# Mutating an antibody Fv against an Rrf2 family regulator

The starting design was an antibody Fv that sat across helices, strands and loops of its target, an Rrf2 family transcriptional regulator from unclassified Acidobacteriota. All structures and binding outcomes here were predicted by computation, not measured.

Target sequence: MKISARDEYACSAVLELALNYDTESPVRVQDIAQRQRIPMKFLFQIMQILKRVDIVRSRRGTEGGYTLTRPPSQITVGDVIRSISGPFVQLSCLDSGNLADDCGKQNPCQFKPIWAEVDRAIGNVLNSVTFEELVRRERTSQRQLMYHI

Starting design: VH: DVQLQESGPSLVKPSQTLSLTCSVTGDVNPNFRVSWIRKFPGNRLEYMGYVQSEYNGGYNPSLKSRISITRDTSKNQYYLDLNSVTTEDTATYYCANNTRDYWGQGTLVTVSA VL: DIVLTQSPATLSVTPGNSVSLSCRASQSVGHRLHWYQQKSHESPRLLIKFSDELESGIPSRFSGSGSGTDFTLSINSVETEDFGMYFCQQIKTSPLTFGGGTKLEIK

This is the structural model for those sequences.
Amino acid sequence: MKISARDEYACSAVLELALNYDTESPVRVQDIAQRQRIPMKFLFQIMQILKRVDIVRSRRGTEGGYTLTRPPSQITVGDVIRSISGPFVQLSCLDSGNLADDCGKQNPCQFKPIWAEVDRAIGNVLNSVTFEELVRRERTSQRQLMYHI
Amino acid sequence: DVQLQESGPSLVKPSQTLSLTCSVTGDVNPNFRVSWIRKFPGNRLEYMGYVQSEYNGGYNPSLKSRISITRDTSKNQYYLDLNSVTTEDTATYYCANNTRDYWGQGTLVTVSA
Amino acid sequence: DIVLTQSPATLSVTPGNSVSLSCRASQSVGHRLHWYQQKSHESPRLLIKFSDELESGIPSRFSGSGSGTDFTLSINSVETEDFGMYFCQQIKTSPLTFGGGTKLEIK
């Protein structure tokens, strides 16, 4: 598993929306880009993917922008990365909808159980970290920085 | 489309563990998650919690000492365990996705001696 | 926990008339409130998202309004299939609590 720049940008974009969750206004895509230092070209593509998988919603108009579809406590880092990059371990024999497939070997694959365990272990880490927790950490870090400046 | 279906016992004795399964079929997005909601006699709805990881969920504090919500990704199944039930846990139990635009049919669970 | 109070508990209406159902939150939830319909022997059905967004496939006679603590579900020209229970749910803070419901019944 490799964490791409698009994965990092997507996590940063969702974090920005989570930081503004308690406001009643959507966050403009330009503000997300500026505050999280995400190139607009990538951000536009990322937000379309996140909208298609129902992590974010958009509102039109002069007060338009993006918001999360559910509380940050119900969105994990794993949700975002999986939406952008797909399964954590990208092997066709691990596709949940493809139970009969084999990689063409004569006997049951001795590696398939190992790859499944690795995928599950990565998922256990990434699916345990919510954006609520990341907001809490971010706000704690900002308070500590203010006290030392 | 997406379909959810609850399964498990319809009768459970007090002090036992209520165990339910939500089976999900259809074309789900990669962020499909399940929440559990129950409806008491008298039409009161209670949000019970949601799956967060394969072994953990986010739980209603009123239930957090008794509840476990988990999933098996390979089977598209989601599980609810509620320990130490009493007659006050008699309800219709629903699973729904994390945006609650898909719901199972519900299963009535009665807790009685 | 955020408490949602729905009123009235029961509302009798003649088909063709319009009605409004109220949901009041114990603290501000912004626009983070959903409305559901549950007919007899059916599962809940999502009608309105985020206080005012009509869910796909829901008739346009349904609409939602409000923000903060006071929310309204409106049904213009009630039809016979609209009778049943209506619930609000806040989605701002876990646990994602529901209101006590309003029963819409034929007069």

With each chain numbered sequentially, heavy-chain Pro30 and Asn31 lay against target Val53, Ile55, Arg82 and Ser83, and heavy-chain Arg33 paired with target Asp79. Heavy-chain Tyr50 and Tyr55 rested on target Gln74 and Asn124, respectively. Light-chain Arg32 met target Tyr21, while light-chain Asp52 and Glu53 formed salt bridges at the target's Arg57 and Arg59 patch.

## Design 1: heavy-chain p.Asn29Gly and p.Asn98Thr

The model suggested that heavy-chain p.Asn29Gly and p.Asn98Thr left affinity about where it was. The asparagines had only grazed target Val53 and Arg70, respectively, and neither replacement made a lasting contact. Heavy-chain Arg33 lost its salt bridge to target Asp79 and traded proximity to target Arg82 for Arg70. The starting design remained the running best.

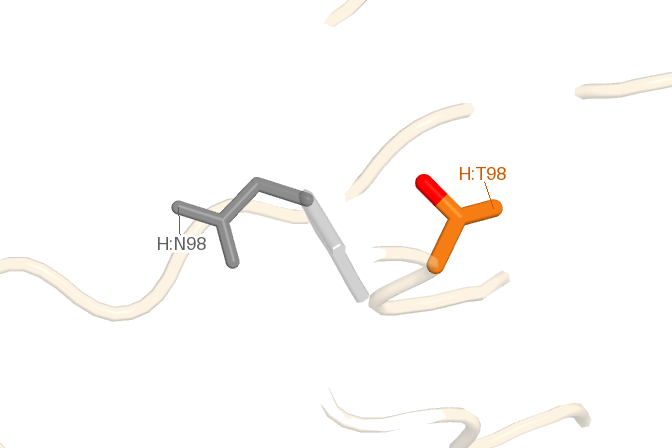
Heavy-chain p.Asn98Thr, with the old binder laid onto the new pose, old side chain gray and new orange; target residues, blue in close-ups, are too distant to appear. Dashes in these pictures mark polar contacts in a single prediction; a bond that most other predictions lack is treated as absent in the text.

## Design 2: heavy-chain p.Tyr50Pro and light-chain p.Leu96Pro

For predicted binding, heavy-chain p.Tyr50Pro with light-chain p.Leu96Pro was detrimental. Tyr50 had packed against target Gln74 and hydrogen-bonded to the backbone of target Ser73; proline did neither. Light-chain position 96 stayed marginal. Losing the ring plausibly mattered, though either proline could also have strained the backbone. Both mutations were discarded.

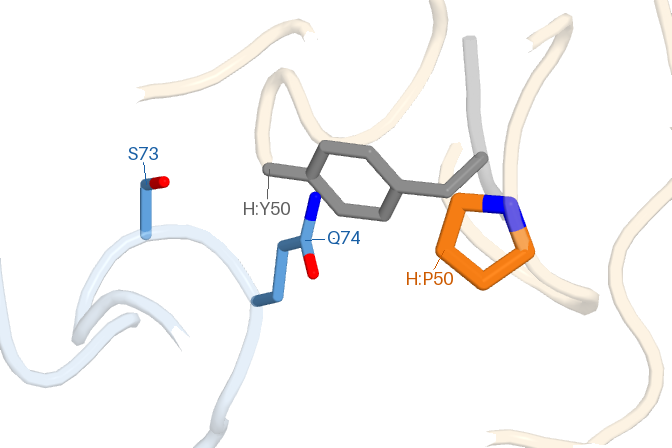
Heavy-chain p.Tyr50Pro beside target Ser73 and Gln74.

## Design 3: heavy-chain p.Thr99Ser and light-chain p.Leu96Tyr

Once heavy-chain p.Thr99Ser and light-chain p.Leu96Tyr were in the sequence, affinity was expected to be higher. Leu96 had merely brushed target Pro71 and Gln74, whereas tyrosine packed against the first and hydrogen-bonded to the second. Ser99 loosened contact with target Asp54, and heavy-chain Arg33 exchanged its bridge to target Asp79 for a hydrogen bond to target Gln74, near Arg70. Tyrosine's reach and hydroxyl offered a plausible explanation, but neither mutation was tested alone. This became the running best.

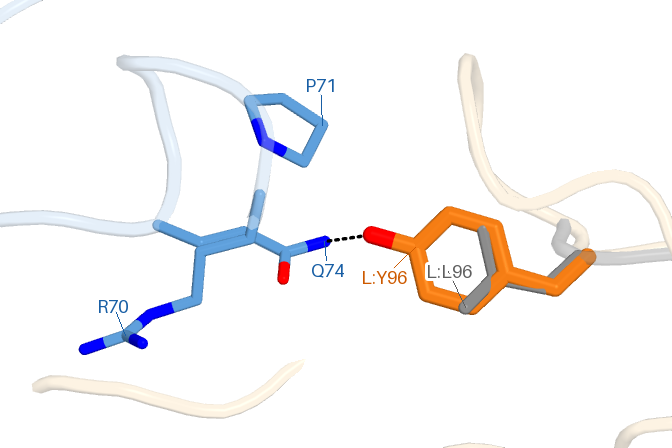
Light-chain p.Leu96Tyr with target Arg70, Pro71 and Gln74, the old binder laid onto the new pose.

## Design 4: light-chain p.Arg32Tyr

The model suggested that light-chain p.Arg32Tyr raised affinity. Arginine had packed against target Tyr21 and hydrogen-bonded to it. Tyrosine kept the packing and bonded instead to the backbone of target Leu68. Light-chain Lys92 also settled against target Tyr21, although heavy-chain Asn56 lost hydrogen bonds to target Gln74 and Asp79. A rigid ring with a polar tip probably suited this aromatic neighbor better than a flexible cation did. The mutation was carried forward.

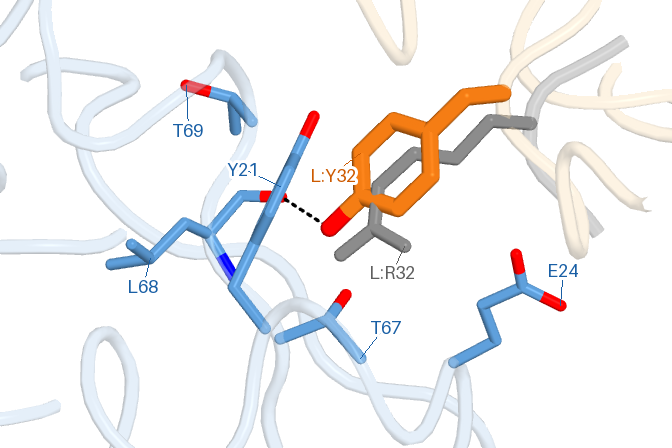
Light-chain p.Arg32Tyr among target Tyr21, Glu24, Thr67, Leu68 and Thr69.

## Design 5: heavy-chain p.Asn31Tyr and p.Arg33Lys

For modeled binding, heavy-chain p.Asn31Tyr with p.Arg33Lys was roughly neutral. Position 31 gave up a hydrogen bond to target Arg82 for one to the backbone of target Val53, plus packing against target Val53, Ile55 and Asp79. Lys33 engaged target Gln74, whereas arginine had sat near target Arg70. The new contacts may only have offset what was lost, and neither mutation was kept.

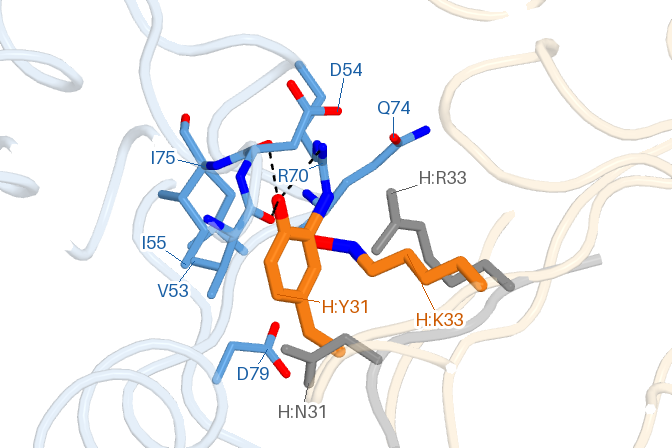
Heavy-chain p.Asn31Tyr and p.Arg33Lys with target residues including Val53, Ile55, Arg70, Gln74 and Asp79.

## Design 6: heavy-chain p.Asn56Ile and light-chain p.Lys92Arg

With heavy-chain p.Asn56Ile and light-chain p.Lys92Arg in place, predicted affinity was far lower. Asn56 had lightly touched target Ser73, Thr76, Asn127 and Thr130, a polar patch that isoleucine failed to engage. Arg92 retained lysine's contacts with target Tyr21 and Glu24 and added a salt bridge to target Asp22. These contacts did not explain so large a loss. The running best stood.

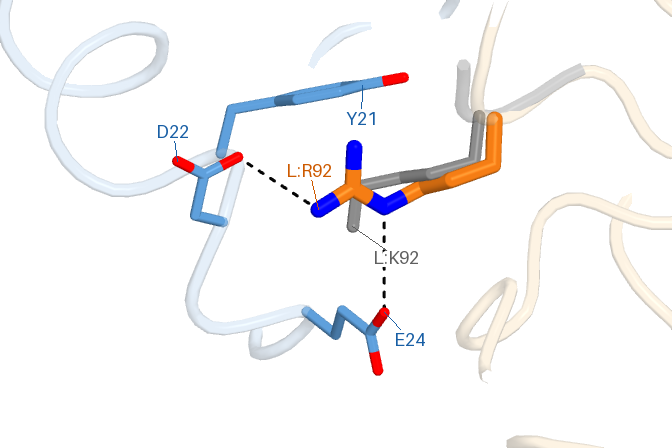
Light-chain p.Lys92Arg beside target Tyr21, Asp22 and Glu24.

## Design 7: heavy-chain p.Gln52Asn and p.Tyr55Gly

The model suggested that heavy-chain p.Gln52Asn and p.Tyr55Gly left affinity far lower than before. Gln52 had hydrogen-bonded to target Asp79, while Tyr55 had bonded to target Asn124 and lain against it and Ser128. The variant could not be placed reliably, so its contacts were unknown. Replacing a ring with glycine may have removed packing and loosened the loop. The pair was dropped.

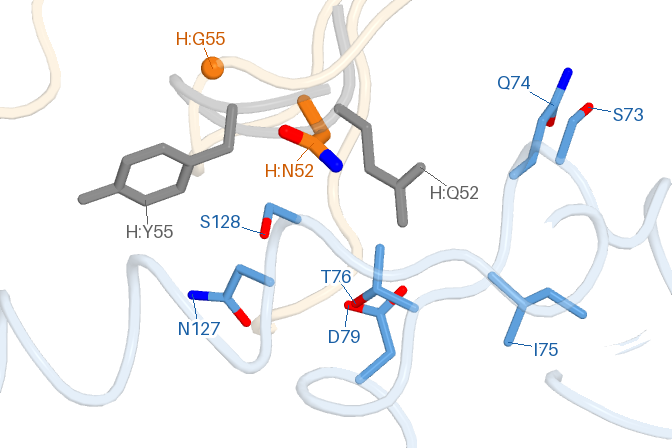
Heavy-chain p.Tyr55Gly and p.Gln52Asn laid onto the earlier pose, near target residues including Gln74, Asp79, Asn127 and Ser128.

## Design 8: light-chain p.His31Asp

For predicted binding, light-chain p.His31Asp was about neutral. Histidine had rested against target Arg59, and aspartate formed salt bridges with target Arg57 and Arg59. Charged groups must shed water to pair, a cost that may have canceled the attraction. Histidine was retained.

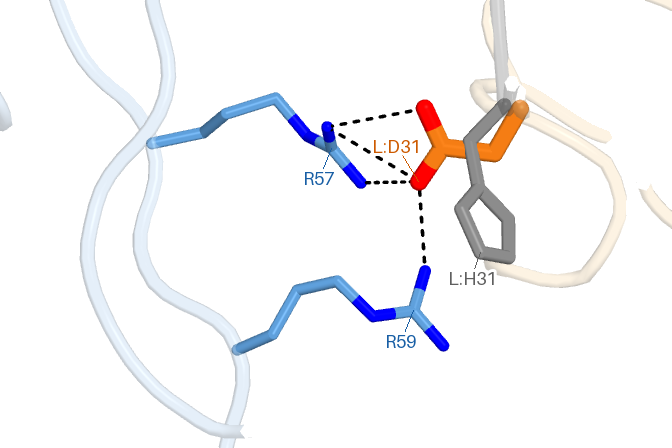
Light-chain p.His31Asp with target Arg57 and Arg59.

## Design 9: heavy-chain p.Tyr55Gly and light-chain p.Lys92Arg

Once heavy-chain p.Tyr55Gly and light-chain p.Lys92Arg were introduced, expected affinity was much lower. Gly55 lost the contacts with target Asn124 and Ser128, and neighboring contacts shifted, with heavy-chain Gln52 releasing target Asp79. Arg92 again added a bridge to target Asp22. Each mutation had now appeared in two severe losses, but never alone, so either or both could have been responsible. Neither was kept.

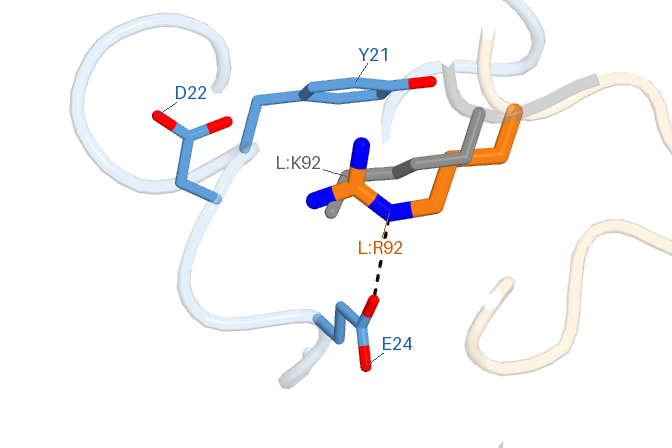
Light-chain p.Lys92Arg with target Tyr21, Asp22 and Glu24.

## Design 10: heavy-chain p.Arg33Tyr and p.Glu54Gly

The model suggested that heavy-chain p.Arg33Tyr and p.Glu54Gly left affinity higher than before. Arg33 had held a positive charge near target Arg70, whereas tyrosine packed against that residue. Glu54 had scarcely reached target Asn124, and glycine made no persistent contact. Exchanging repulsion for aromatic packing was a reasonable explanation, although the glycine could also have contributed. This became the running best.

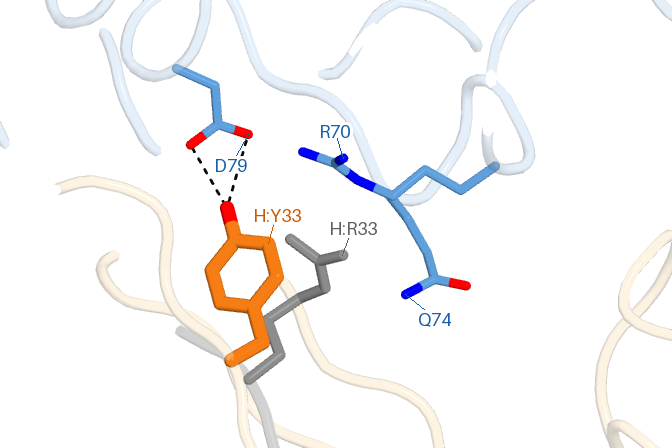
Heavy-chain p.Arg33Tyr among target Arg70, Gln74 and Asp79.

## Design 11: heavy-chain p.Gln52Asn and p.Asn98Leu

For computed binding, heavy-chain p.Gln52Asn with p.Asn98Leu was strongly detrimental. Gln52 by now only skimmed target Gln74 and Asp79, and asparagine made similarly faint contacts nearby. Position 98 had no stable target partner before or after. Heavy-chain Tyr50 and Ser53 gained hydrogen bonds, but light-chain His31, Tyr32 and Lys92 each lost an interaction, suggesting an indirect shift in how the Fv sat. The running best was unchanged.

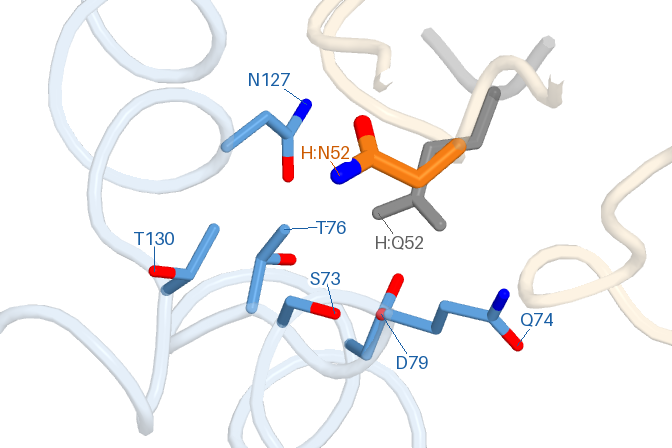
Heavy-chain p.Gln52Asn near target Ser73, Gln74, Thr76, Asp79, Asn127 and Thr130.

## Design 12: heavy-chain p.Gln52Ser and light-chain p.His31Val

With heavy-chain p.Gln52Ser and light-chain p.His31Val in the sequence, affinity was predicted to be far lower. Serine lost glutamine's faint contacts, while valine gave up histidine's packing against target Arg59 and only grazed target Arg57. Both side chains may have been too short, though their effects could not be separated. Both were discarded.

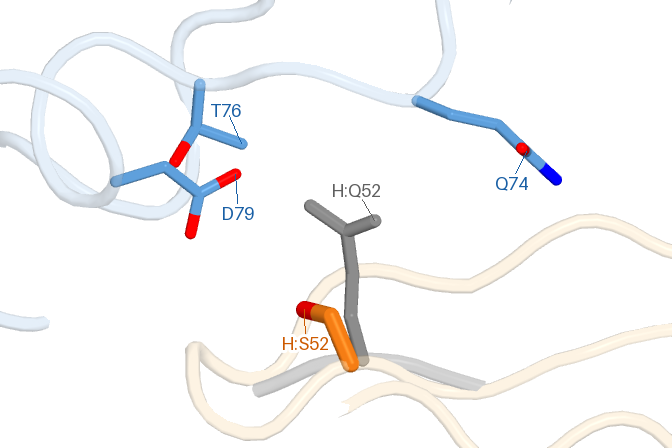
Heavy-chain p.Gln52Ser near target Gln74, Thr76 and Asp79.

## Design 13: light-chain p.His31Asp

The model suggested that light-chain p.His31Asp, repeated on the newer running best, left affinity about where it was. Salt bridges to target Arg57 and Arg59 again replaced packing against Arg59, apparently an even trade in both backgrounds. The mutation was not adopted.

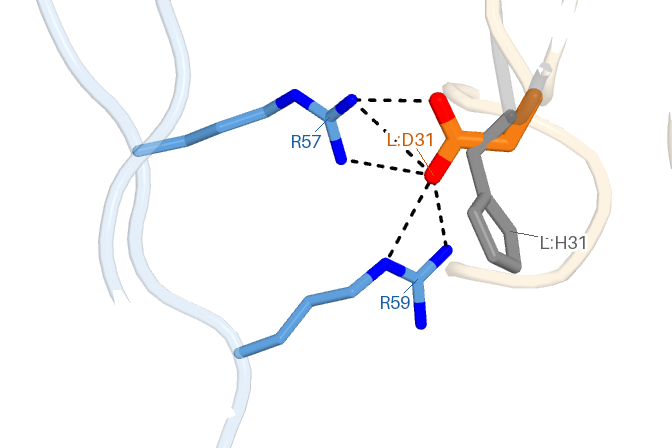
Light-chain p.His31Asp beside target Arg57 and Arg59.

## Design 14: heavy-chain p.Gln52Asn and light-chain p.His31Asp

For predicted binding, heavy-chain p.Gln52Asn with light-chain p.His31Asp was essentially neutral. Asn52 kept only a slight touch on target Asp79. Asp31 bridged target Arg57 and Arg59, and light-chain Glu53 gained a bridge to the latter. Because asparagine was tolerated here, its earlier partners, heavy-chain p.Tyr55Gly and p.Asn98Leu, became the likelier sources of those losses. The running best stood.

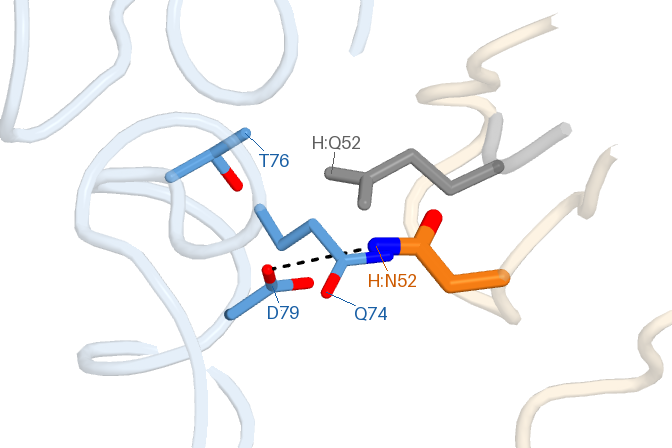
Heavy-chain p.Gln52Asn with target Gln74, Thr76 and Asp79.

## Design 15: heavy-chain p.Pro30Ile and light-chain p.Asp52Val

Once heavy-chain p.Pro30Ile and light-chain p.Asp52Val were present, modeled affinity fell sharply. Isoleucine packed against target Arg82 as proline had, but valine lost aspartate's salt bridge to target Arg59. The missing charge pair, the loss of proline's backbone restraint, or both could have accounted for this. Neither mutation was kept.

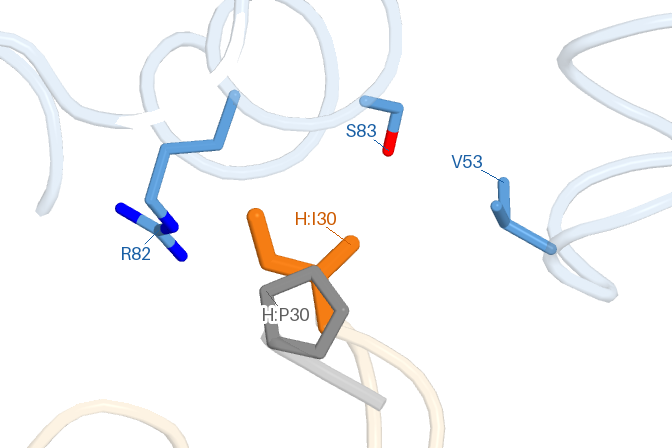
Heavy-chain p.Pro30Ile beside target Val53, Arg82 and Ser83.

## Design 16: heavy-chain p.Asn98Arg and p.Arg100Leu

The model suggested that heavy-chain p.Asn98Arg and p.Arg100Leu lowered affinity. Neither original residue had steadily touched the target, nor did Leu100. Arg98 pressed against target Arg70, bringing like charges together, and heavy-chain Pro30 lost contact with target Arg82. Repulsion plausibly contributed, though an indirect effect of Leu100 remained possible. The pair was dropped.

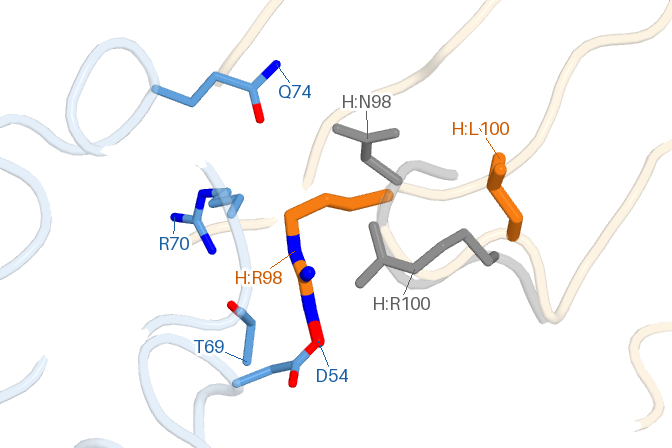
Heavy-chain p.Asn98Arg and p.Arg100Leu with target Asp54, Thr69, Arg70 and Gln74.

## The resulting Fv

Design 10 was the best overall, with a confidently modeled interface and far better predicted binding than the start. It carried heavy-chain p.Arg33Tyr, p.Glu54Gly and p.Thr99Ser, and light-chain p.Arg32Tyr and p.Leu96Tyr.

Final sequence: VH: DVQLQESGPSLVKPSQTLSLTCSVTGDVNPNFYVSWIRKFPGNRLEYMGYVQSGYNGGYNPSLKSRISITRDTSKNQYYLDLNSVTTEDTATYYCANNSRDYWGQGTLVTVSA VL: DIVLTQSPATLSVTPGNSVSLSCRASQSVGHYLHWYQQKSHESPRLLIKFSDELESGIPSRFSGSGSGTDFTLSINSVETEDFGMYFCQQIKTSPYTFGGGTKLEIK

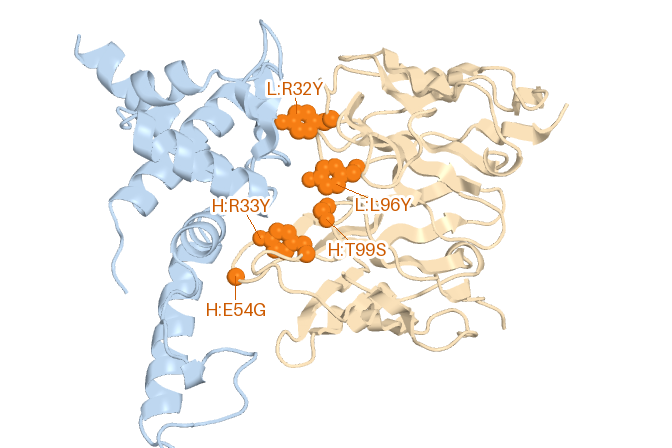
The whole final complex, target pale blue and binder pale orange, with side chains that differ from the start as orange spheres.

## What this target wanted from a binder

The predictions favored tyrosines at light-chain position 32, against target Tyr21 and the Leu68 backbone; at light-chain 96, against target Pro71 and Gln74; and at heavy-chain 33, against target Arg70. Only the first was tested alone.

They also favored keeping the surrounding contacts, although that evidence came from paired mutations or the modeled pose. Heavy-chain Tyr50 and Tyr55 supplied rings for target Gln74 and Asn127, while heavy-chain Pro30 and Asn31 offered packing and hydrogen bonds around target Arg82. Light-chain Phe50 and the acidic Asp52 and Glu53 covered target Arg57 and Arg59, and light-chain Lys92 met target Tyr21 and Glu24.

The predictions disfavored designs that removed those heavy-chain rings, put valine at light-chain 31 or 52, or placed leucine or arginine at heavy-chain 98, near target Arg70. Extra salt bridges were no guarantee of better predicted affinity: light-chain Asp31 was neutral, and light-chain Arg92 appeared only in much poorer designs.